# Substitutions in a minibinder against MraZ

The target was the transcriptional regulator MraZ from a Chloroflexota bacterium.

Target sequence: MDRGSAVFLGQYERTVDDKSRLAVPPELRSNLSAGAVLTRSFDSCLCIYPATKWEALAQAVDDLPEVRYEARVLARSLFGGAVPCDFDRQGRVVIPGFLREHAGIHGDVVMAGVCSHVEIWAKDAWLAERQKFDGEGQSLAEILLISGT

Starting minibinder sequence: DNEEALKNFRSDNFQKVPVALAVLLQEKVKKKAKKGDGGDDDDDVDRRIDRLIVLFEFFYEQFFTSKDTDAARFFAFLLRDLRRIRRRRRQ

This is the structural model for those sequences.
């Protein structure tokens, strides 16, 4: 376990407003005070990383001179779609159109803390992905969140 | 161009790049770690191990989230191996 990394926990339902802004819960935002980056995931969601974690990743990729082709492809794909998170005084971030398109975000979202970063899912996509992979056995965490147990 | 970057990100060929990179980088670091001749080269090896752990943790998280269990398991094995090597070198 990396000592000093932020820990992101919980699931929070939010709505992207008509100016494409999303209010990030204080519980998640408190671990982003040194800066944050919004980007795509390999799946159909977005990720918010603490800037320090994103910088460590950038250094790891930039230090790969022996595999220049693969490193260049990786860097273009990962960093070309990443934008800084500029939180306003109400803790909202504008989600650019190309990121909303990637994640199918039009309104309702679920923001999930996943230990080292935050995921942002369109609510319908969140529910569909959980059902597809948890069809017979819902996770205990989801049951507790829905039931309040 | 954001549209071009989006197309590249969704490419099936892109999804194979992390695995191809991992194979190459893991072998190279393991060979350097076995040399064990000390000095400034040892600090460089340790730095490379630490950076690979950062990179492979990122890939593990992405493949776990996307439910590619084979890729996620592959990176979990590589991380375990790298962490074992790092632990031995710190003794």
């Amino acid at each position: 376990m990396d000592r000093g990394s932020a820990v992101f926990l919980g699931q929070y339902e939010r709505t992207v407003d008509d100016k494409s802004r999303l209010a990030v819960p204080p519980e998640l935002r408190s671990n982003l005070s040194a800066g944050a980056v919004l980007t795509r995931s390999f799946d159909s969601c977005l990720c918010i990383y603490p800037a320090t974690k994103w910088e460590a990743l950038a250094q790891a990729v930039d230090d790969l001179p022996e595999v220049r082709y693969e490193a260049r492809v990786l860097a273009r794909s990962l960093f070309g779609g990443a934008v800084p998170c500029d939180f306003d005084r109400q803790g909202r971030v504008v989600i650019p159109g190309f990121l909303r398109e990637h994640a199918g975000i039009h309104g309702d979202v679920v923001m999930a803390g996943v230990c080292s970063h935050v995921e942002i899912w369109a609510k319908d996509a969140w529910l569909a992905e959980r059902q597809k992979f948890d069809g017979e056995g819902q996770s205990l965490a989801e049951i507790l969140l829905i039931s309040g147990t | 161009d954001n549209e071009e970057a989006l197309k590249n990100f969704r490419s099936d060929n892109f999804q194979k790049v992390p695995v191809a990179l991992a194979v190459l980088l893991q072998e190279k670091v393991k060979k350097k770690a076995k040399k064990g001749d000390g000095g400034d080269d040892d600090d460089d090896v340790d730095r490379r191990i630490d950076r690979l752990i950062v990179l492979f943790e990122f890939f593990y998280e992405q493949f776990f989230t996307s439910k590619d269990t084979d890729a996620a398991r592959f990176f979990a094995f590589l991380l375990r191996d790298l962490r074992r090597i790092r632990r031995r070198r710190r003794q």

All structures and effects on binding were computed, and none was tested by experiment.

## 1. R10S, R51L, E61Y

In the starting binder, loop residue R10 hydrogen-bonded to the backbone of target H102. On helix 3, R51 lay against target A60 and formed a salt bridge with D63, while binder E61 grazed target K53, S116 and H117.

Predicted affinity decreased sharply, and the starting design remained the parent sequence. The mutant could not be placed reliably on the target, so no contacts showed which substitution was responsible.

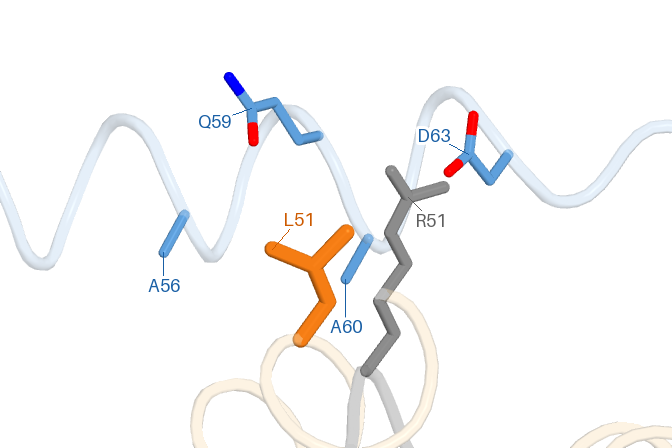
R51L beside target A56, Q59, A60 and D63, with the old side chain gray, the new one orange and target residues blue. The close-ups each come from a single predicted structure, whose polar contacts are dashed; the text follows the consensus of the predictions, so the two can differ.

## 2. F14N, F58Y, E61M

Binder F14, on helix 2, rested against target F42, L74 and S77. On helix 3, F58 contacted target Y49, L57 and L78, and binder E61 made only glancing contacts.

The combination was predicted to be tolerated, but brought no gain and was not kept. Y58 retained the same three partners, suggesting that the site accepted another aromatic ring. N14 and M61 found no steady partners. The binder shifted: its F9 left target R40, S41 and F42, while its V17, L24 and L55 reached target V73, R68 and L64, respectively, perhaps offsetting the losses.

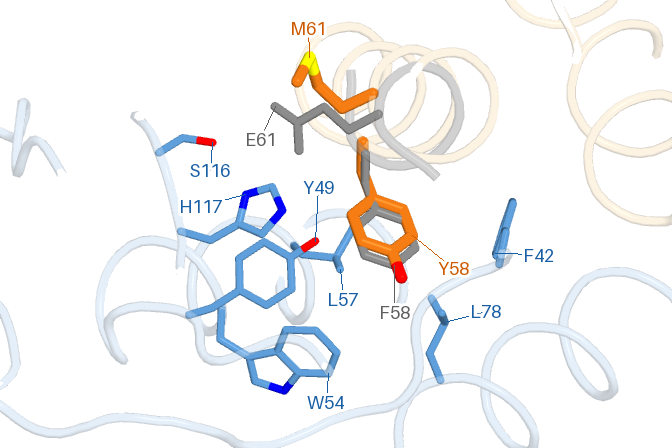
F58Y and E61M with target F42, Y49, L57, L78, S116 and H117.

## 3. F9W, V17I, S66Q

Binder loop residue F9 lay against target R40, S41, F42 and H102. V17 on helix 2 touched target E70, and S66 on helix 3 touched target F42 and D43.

This mutant ranked about level with the parent sequence, which was retained. W9 traded target H102 for S77 and L78 and hydrogen-bonded to the S41 backbone. Binder I17 moved to target V73, binder Q66 added a hydrogen bond to the backbone of target F42, and binder Q15 also reached F42. The added contacts brought no evident advantage.

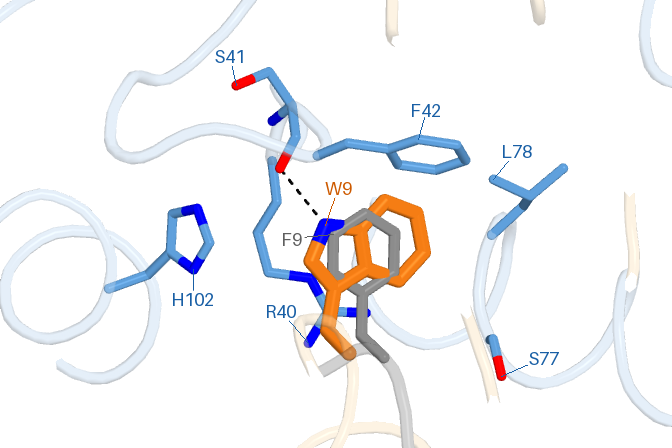
F9W among target R40, S41, F42, S77, L78 and H102.

## 4. Q62E

Binder Q62, on helix 3, sat against target S41 and F42 and hydrogen-bonded to Y49 and the F42 backbone.

This single substitution was predicted to be severely damaging and was discarded. No dependable binding mode emerged. Glutamate has nearly the shape of glutamine, but it is charged and lacks the amide's hydrogen-bond donor. The site probably needed that donor, or disfavored a partly buried charge.

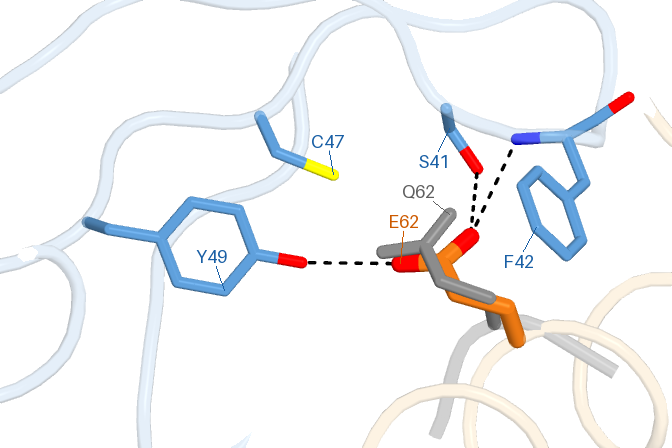
Q62E beside target S41, F42, C47 and Y49.

## 5. R10N, L25E, F63T

Binder R10 bonded to the backbone of target H102, L25 on helix 2 touched target L64, and F63 on helix 3 leaned on target F42.

The mutant was inferior by the score and was dropped. N10 had no steady partner, T63 only brushed target F42, and binder F9 left target R40, S41 and F42. E25 touched target L64 and P65 and formed a salt bridge with R68, although binder K28 also brought a like charge near that arginine. Binder Y60 and K67 reached target I143 and K132, respectively. Poorer coverage of F42 may have outweighed these additions, but no substitution was isolated.

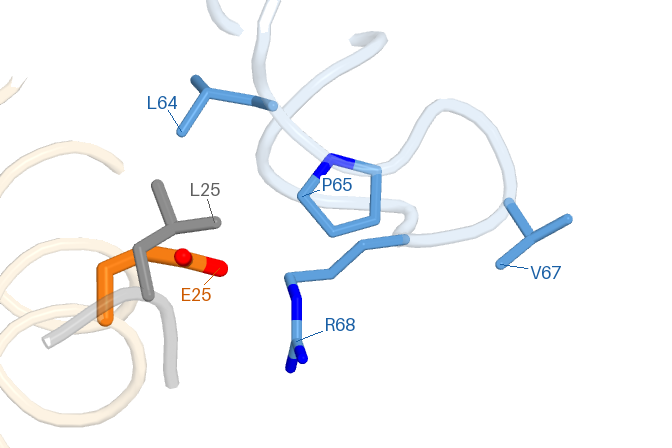
L25E with target L64, P65, V67 and R68.

## 6. F58Q

The ring of binder F58 sat among target Y49, L57 and L78.

With glutamine there, predicted affinity decreased greatly, and the parent sequence stood. The complex could not be modeled with confidence. A smaller, polar side chain probably could not replace the ring on this largely hydrophobic patch, consistent with the earlier tolerance of tyrosine.

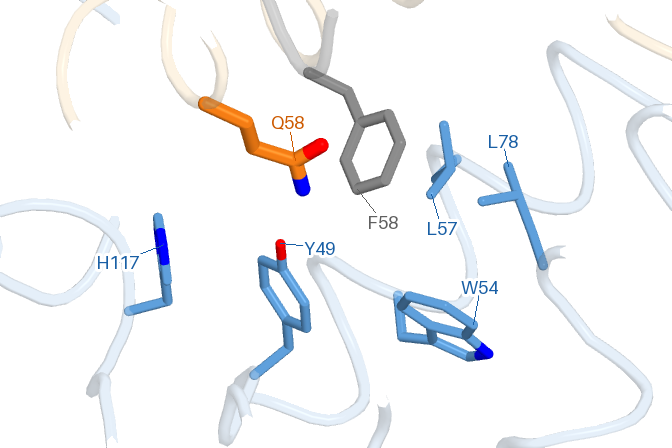
F58Q laid onto the parent pose, with target Y49, W54, L57, L78 and H117.

## 7. R10T, E61N, K67Y

Binder R10 held its bond to the target H102 backbone, binder E61 skimmed target K53, S116 and H117, and K67, in the loop after helix 3, had no steady partner.

Together these substitutions were predicted to be harmful, and none was kept. Y67 settled against target E129, K132, F133 and L140, and binder Y60 and T69 reached target I143 and S139, respectively. However, T10 lost the hydrogen bond, N61 only grazed target S116, and binder F9 moved from target R40, S41 and F42 to V73. As in mutant 5, displacement of the F9–R10 loop may have cost more than the new contacts supplied.

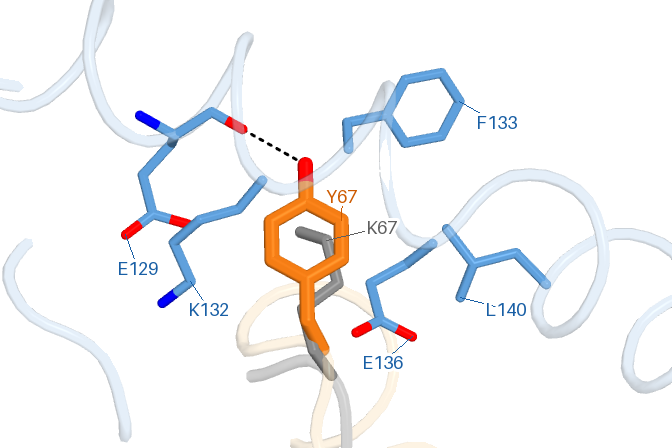
K67Y with target E129, K132, F133, E136 and L140.

## 8. L6V, L25A, E61L, K67R

Binder L6, on helix 1, touched target H102, and binder L25 touched target L64. The binder's E61 was marginal to the interface, and its K67 made no lasting contact.

The mutant ranked far worse and was rejected. Its position on the target was uncertain. Shortening two contacting leucines may have removed useful hydrophobic surface, but the four effects could not be separated.

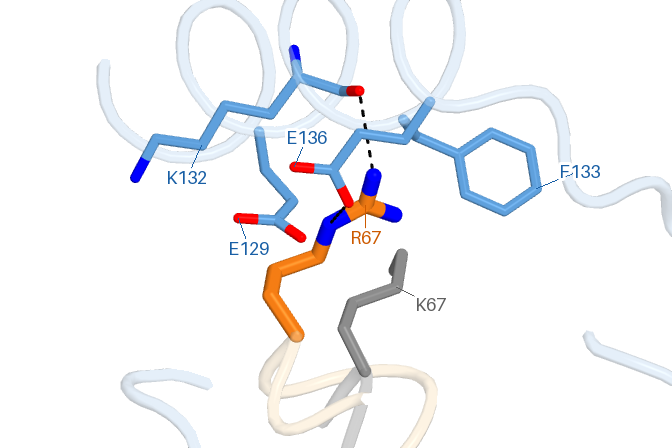
K67R near target E129, K132, F133 and E136.

## 9. F63Y

Binder F63 lay against target F42, and this substitution added a hydroxyl to its ring.

Predicted affinity increased, and the mutant became the parent sequence. Y63 still contacted target F42, while binder F9 exchanged target H102 for L78. Tyrosine preserved the aromatic contact, but no hydrogen bond from its hydroxyl to the target appeared, so the contacts did not clearly explain the gain.

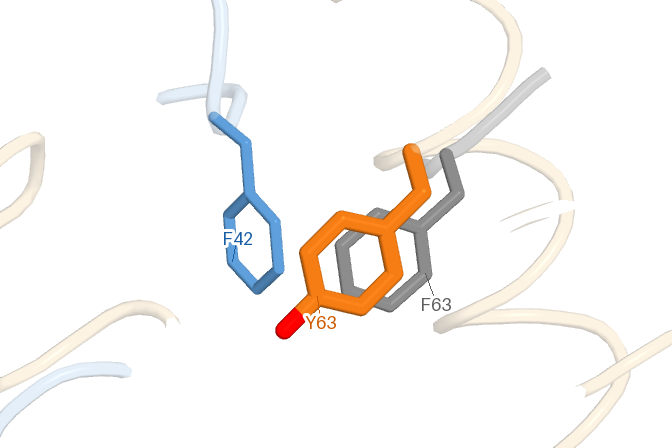
F63Y beside target F42.

## 10. L21W

In the new parent sequence, L21 on helix 2 contacted target L64 and E70.

Tryptophan was predicted to be highly damaging, so leucine stayed. W21 spread across target L64, V67, E70 and L74. Binder Q15 bonded to the target F42 backbone, and binder K28 and R48 reached target E66, but binder F9 lost target R40, S41 and F42. The bulky indole probably pushed the binder into a poorer overall fit despite its wider local contact.

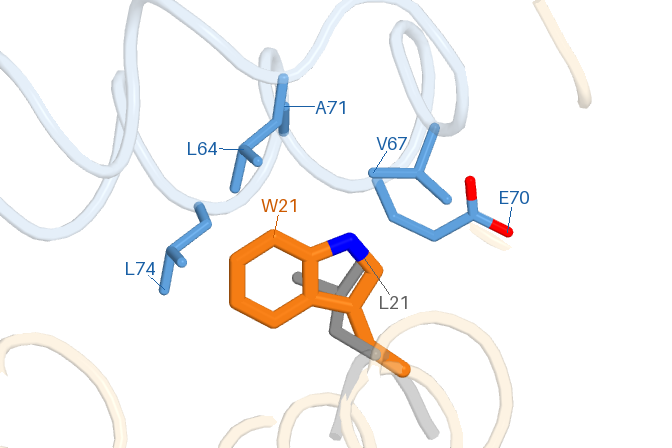
L21W among target L64, V67, E70, A71 and L74.

## 11. P18I, K67R, T69F

Binder P18, on helix 2, touched target F42. Binder K67 now formed a salt bridge with target E129, and T69 on helix 4 had no steady partner.

The set was predicted to be advantageous, and all three substitutions were carried forward. I18 contacted target L74, and F69 reached target L140. R67 kept the salt bridge and lay against target K132 and F133, despite the lysine's like charge. Binder R48 gained a salt bridge with target D63, and binder Q62 now met target S41 through a hydrogen bond. Added hydrophobic contact at two separate patches plausibly helped, although no single substitution could be credited.

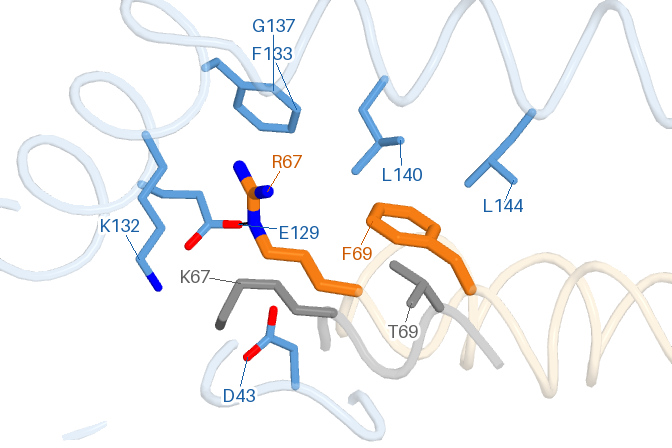
K67R and T69F with target D43, E129, K132, F133, L140 and L144.

## 12. F58M, S66K, R73E

Binder F58 contacted target F42, Y49, L57 and L78, binder S66 touched target D43, and R73 on helix 4 just reached target S147.

By the score this mutant was far inferior, and it was set aside. No trustworthy complex was obtained. Flexible methionine may have filled the hydrophobic patch less well than a flat ring, though the two charge changes could also have contributed.

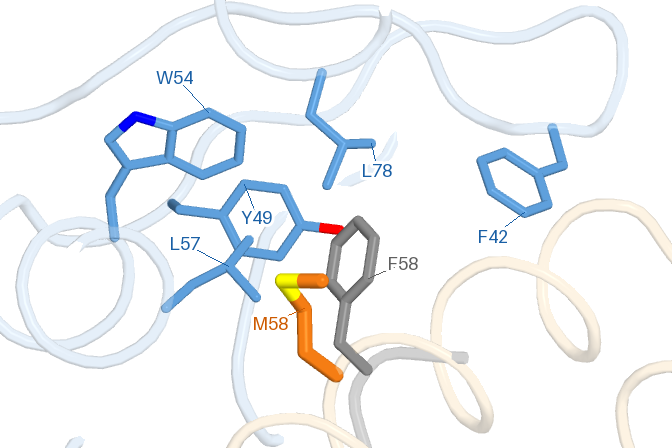
F58M overlaid on the parent pose, with target F42, Y49, W54, L57 and L78.

## 13. R48H

Binder R48, on helix 3, formed a salt bridge with target D63.

The substitution was predicted to be harmless but no improvement, so arginine was retained. H48 hydrogen-bonded to the same aspartate. Binder Y60 gained contact with target I143 and a hydrogen bond to S147, and binder F64 reached target L140. This salt bridge therefore seemed replaceable by another polar contact.

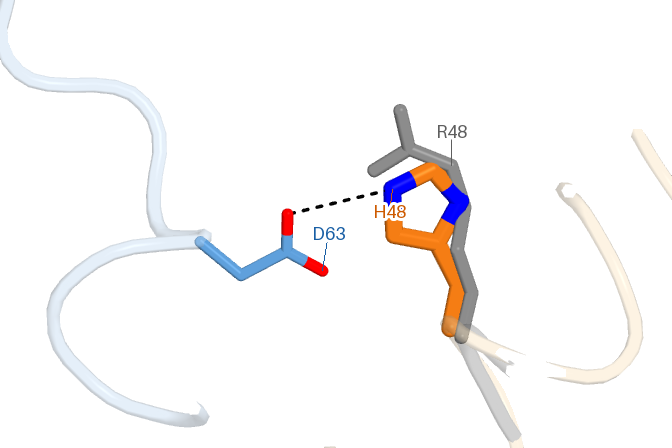
R48H beside target D63.

## 14. F9Y, V17S, F58A, S66L

Binder F9 lay against target R40, S41, F42 and S77, and binder F58 against target F42, Y49, L57 and L78. The binder's V17 and S66 touched target E70 and D43, respectively.

A large decrease in predicted affinity followed, leaving the parent sequence unchanged. The mutant had no well-defined placement. Loss of the F58 ring was a likely contributor, given mutant 6, but the other substitutions could not be excluded.

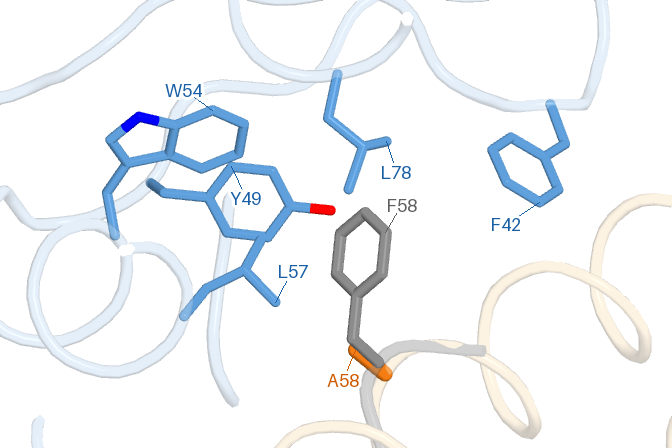
F58A superimposed on the parent pose, with target F42, Y49, W54, L57 and L78.

## 15. I18M, L24S, L55E

On binder helix 2, I18 touched target L74, and L24 touched target R68. L55 on helix 3 rested on target L64.

The mutant was predicted to be very harmful to binding and was not kept. Modeling gave no reliable arrangement of the two chains. A carboxylate facing target L64 would be costly to bury and may have been the cause, although the helix 2 substitutions also altered nonpolar contacts.

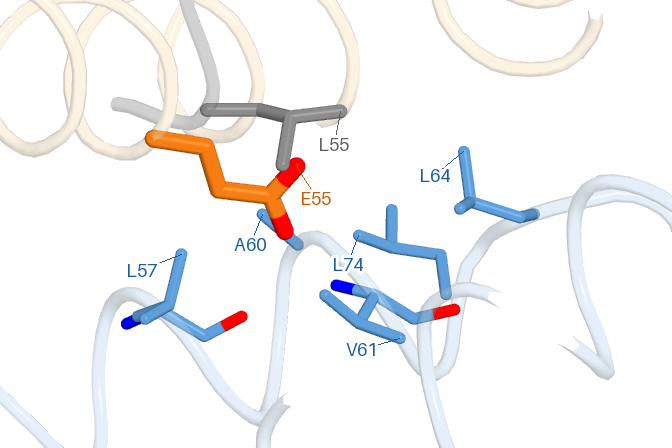
L55E laid onto the parent pose, with target L57, A60, V61, L64 and L74.

## 16. K7Y, V17I, L24Y, R51L

Binder K7, on helix 1, grazed target R40, while binder V17 and L24 touched target E70 and R68, respectively. Binder R51 lay along target Q59, A60 and D63, forming a salt bridge with the last.

This mutant was superior by the score and replaced the parent sequence. Y7 contacted target R76 and S77, and its backbone hydrogen-bonded to target R40. I17 spanned target E70 and V73, Y24 stayed on target R68, and L51 kept its neighbors without the salt bridge. Binder L21 and L25 gained target A71 and P65, respectively, while binder F58 lost target Y49.

Broader packing probably helped, but the credit could not be divided. V17I had appeared in a neutral mutant and R51L in a much poorer one, so neither determined the outcome alone.

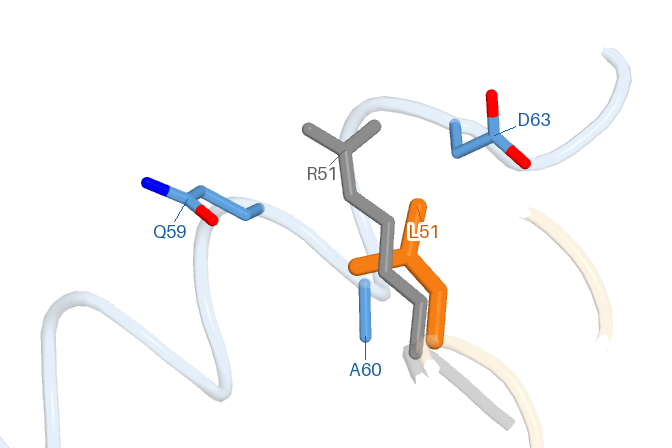
R51L with target Q59, A60 and D63.

## Final design and target preferences

Mutant 16 was the best design overall, with predicted affinity far above that of the start. It carried K7Y, V17I, P18I, L24Y, R51L, F63Y, K67R and T69F.

Final sequence: DNEEALYNFRSDNFQKIIVALAVYLQEKVKKKAKKGDGGDDDDDVDRRIDLLIVLFEFFYEQYFTSRDFDAARFFAFLLRDLRRIRRRRRQ

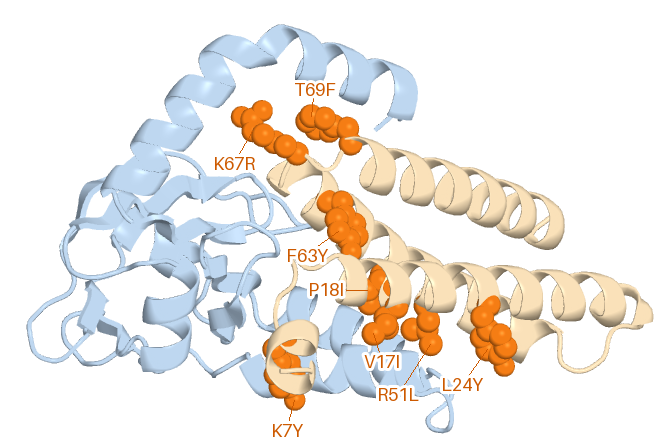
The whole final complex, with the target pale blue, the binder pale orange and side chains that differ from the start as orange spheres.

The predictions favored a binder that surrounded target F42 with aromatic residues, here F9, F14, F58, F59 and Y63. Single substitutions gave the firmest evidence. They favored a ring at binder position 58 facing target L57 and L78, a neutral amide at 62 bonding to target S41, Y49 and the F42 backbone, tyrosine over phenylalanine at 63, and leucine over tryptophan at 21.

Less directly, combined substitutions supported aliphatic side chains at binder positions 17, 18, 25, 51 and 55 along the target surface from A60 to L74. They also supported tyrosines at 7 and 24, phenylalanine at 69 against target L140 and I143, and arginine at 67 paired with target E129 and E136. In the final model, binder R47 and E61 formed salt bridges with target D63 and K53, respectively, and binder R10 hydrogen-bonded to target S44.

The predictions argued against removing the ring at binder position 58, adding a bulky ring at 21, and placing an acid at 62 or, less certainly, at 55. Every mutant that replaced binder R10 ranked worse, though each carried other substitutions. New contacts never brought a net predicted gain when binder F9 was drawn away from target R40, S41 and F42.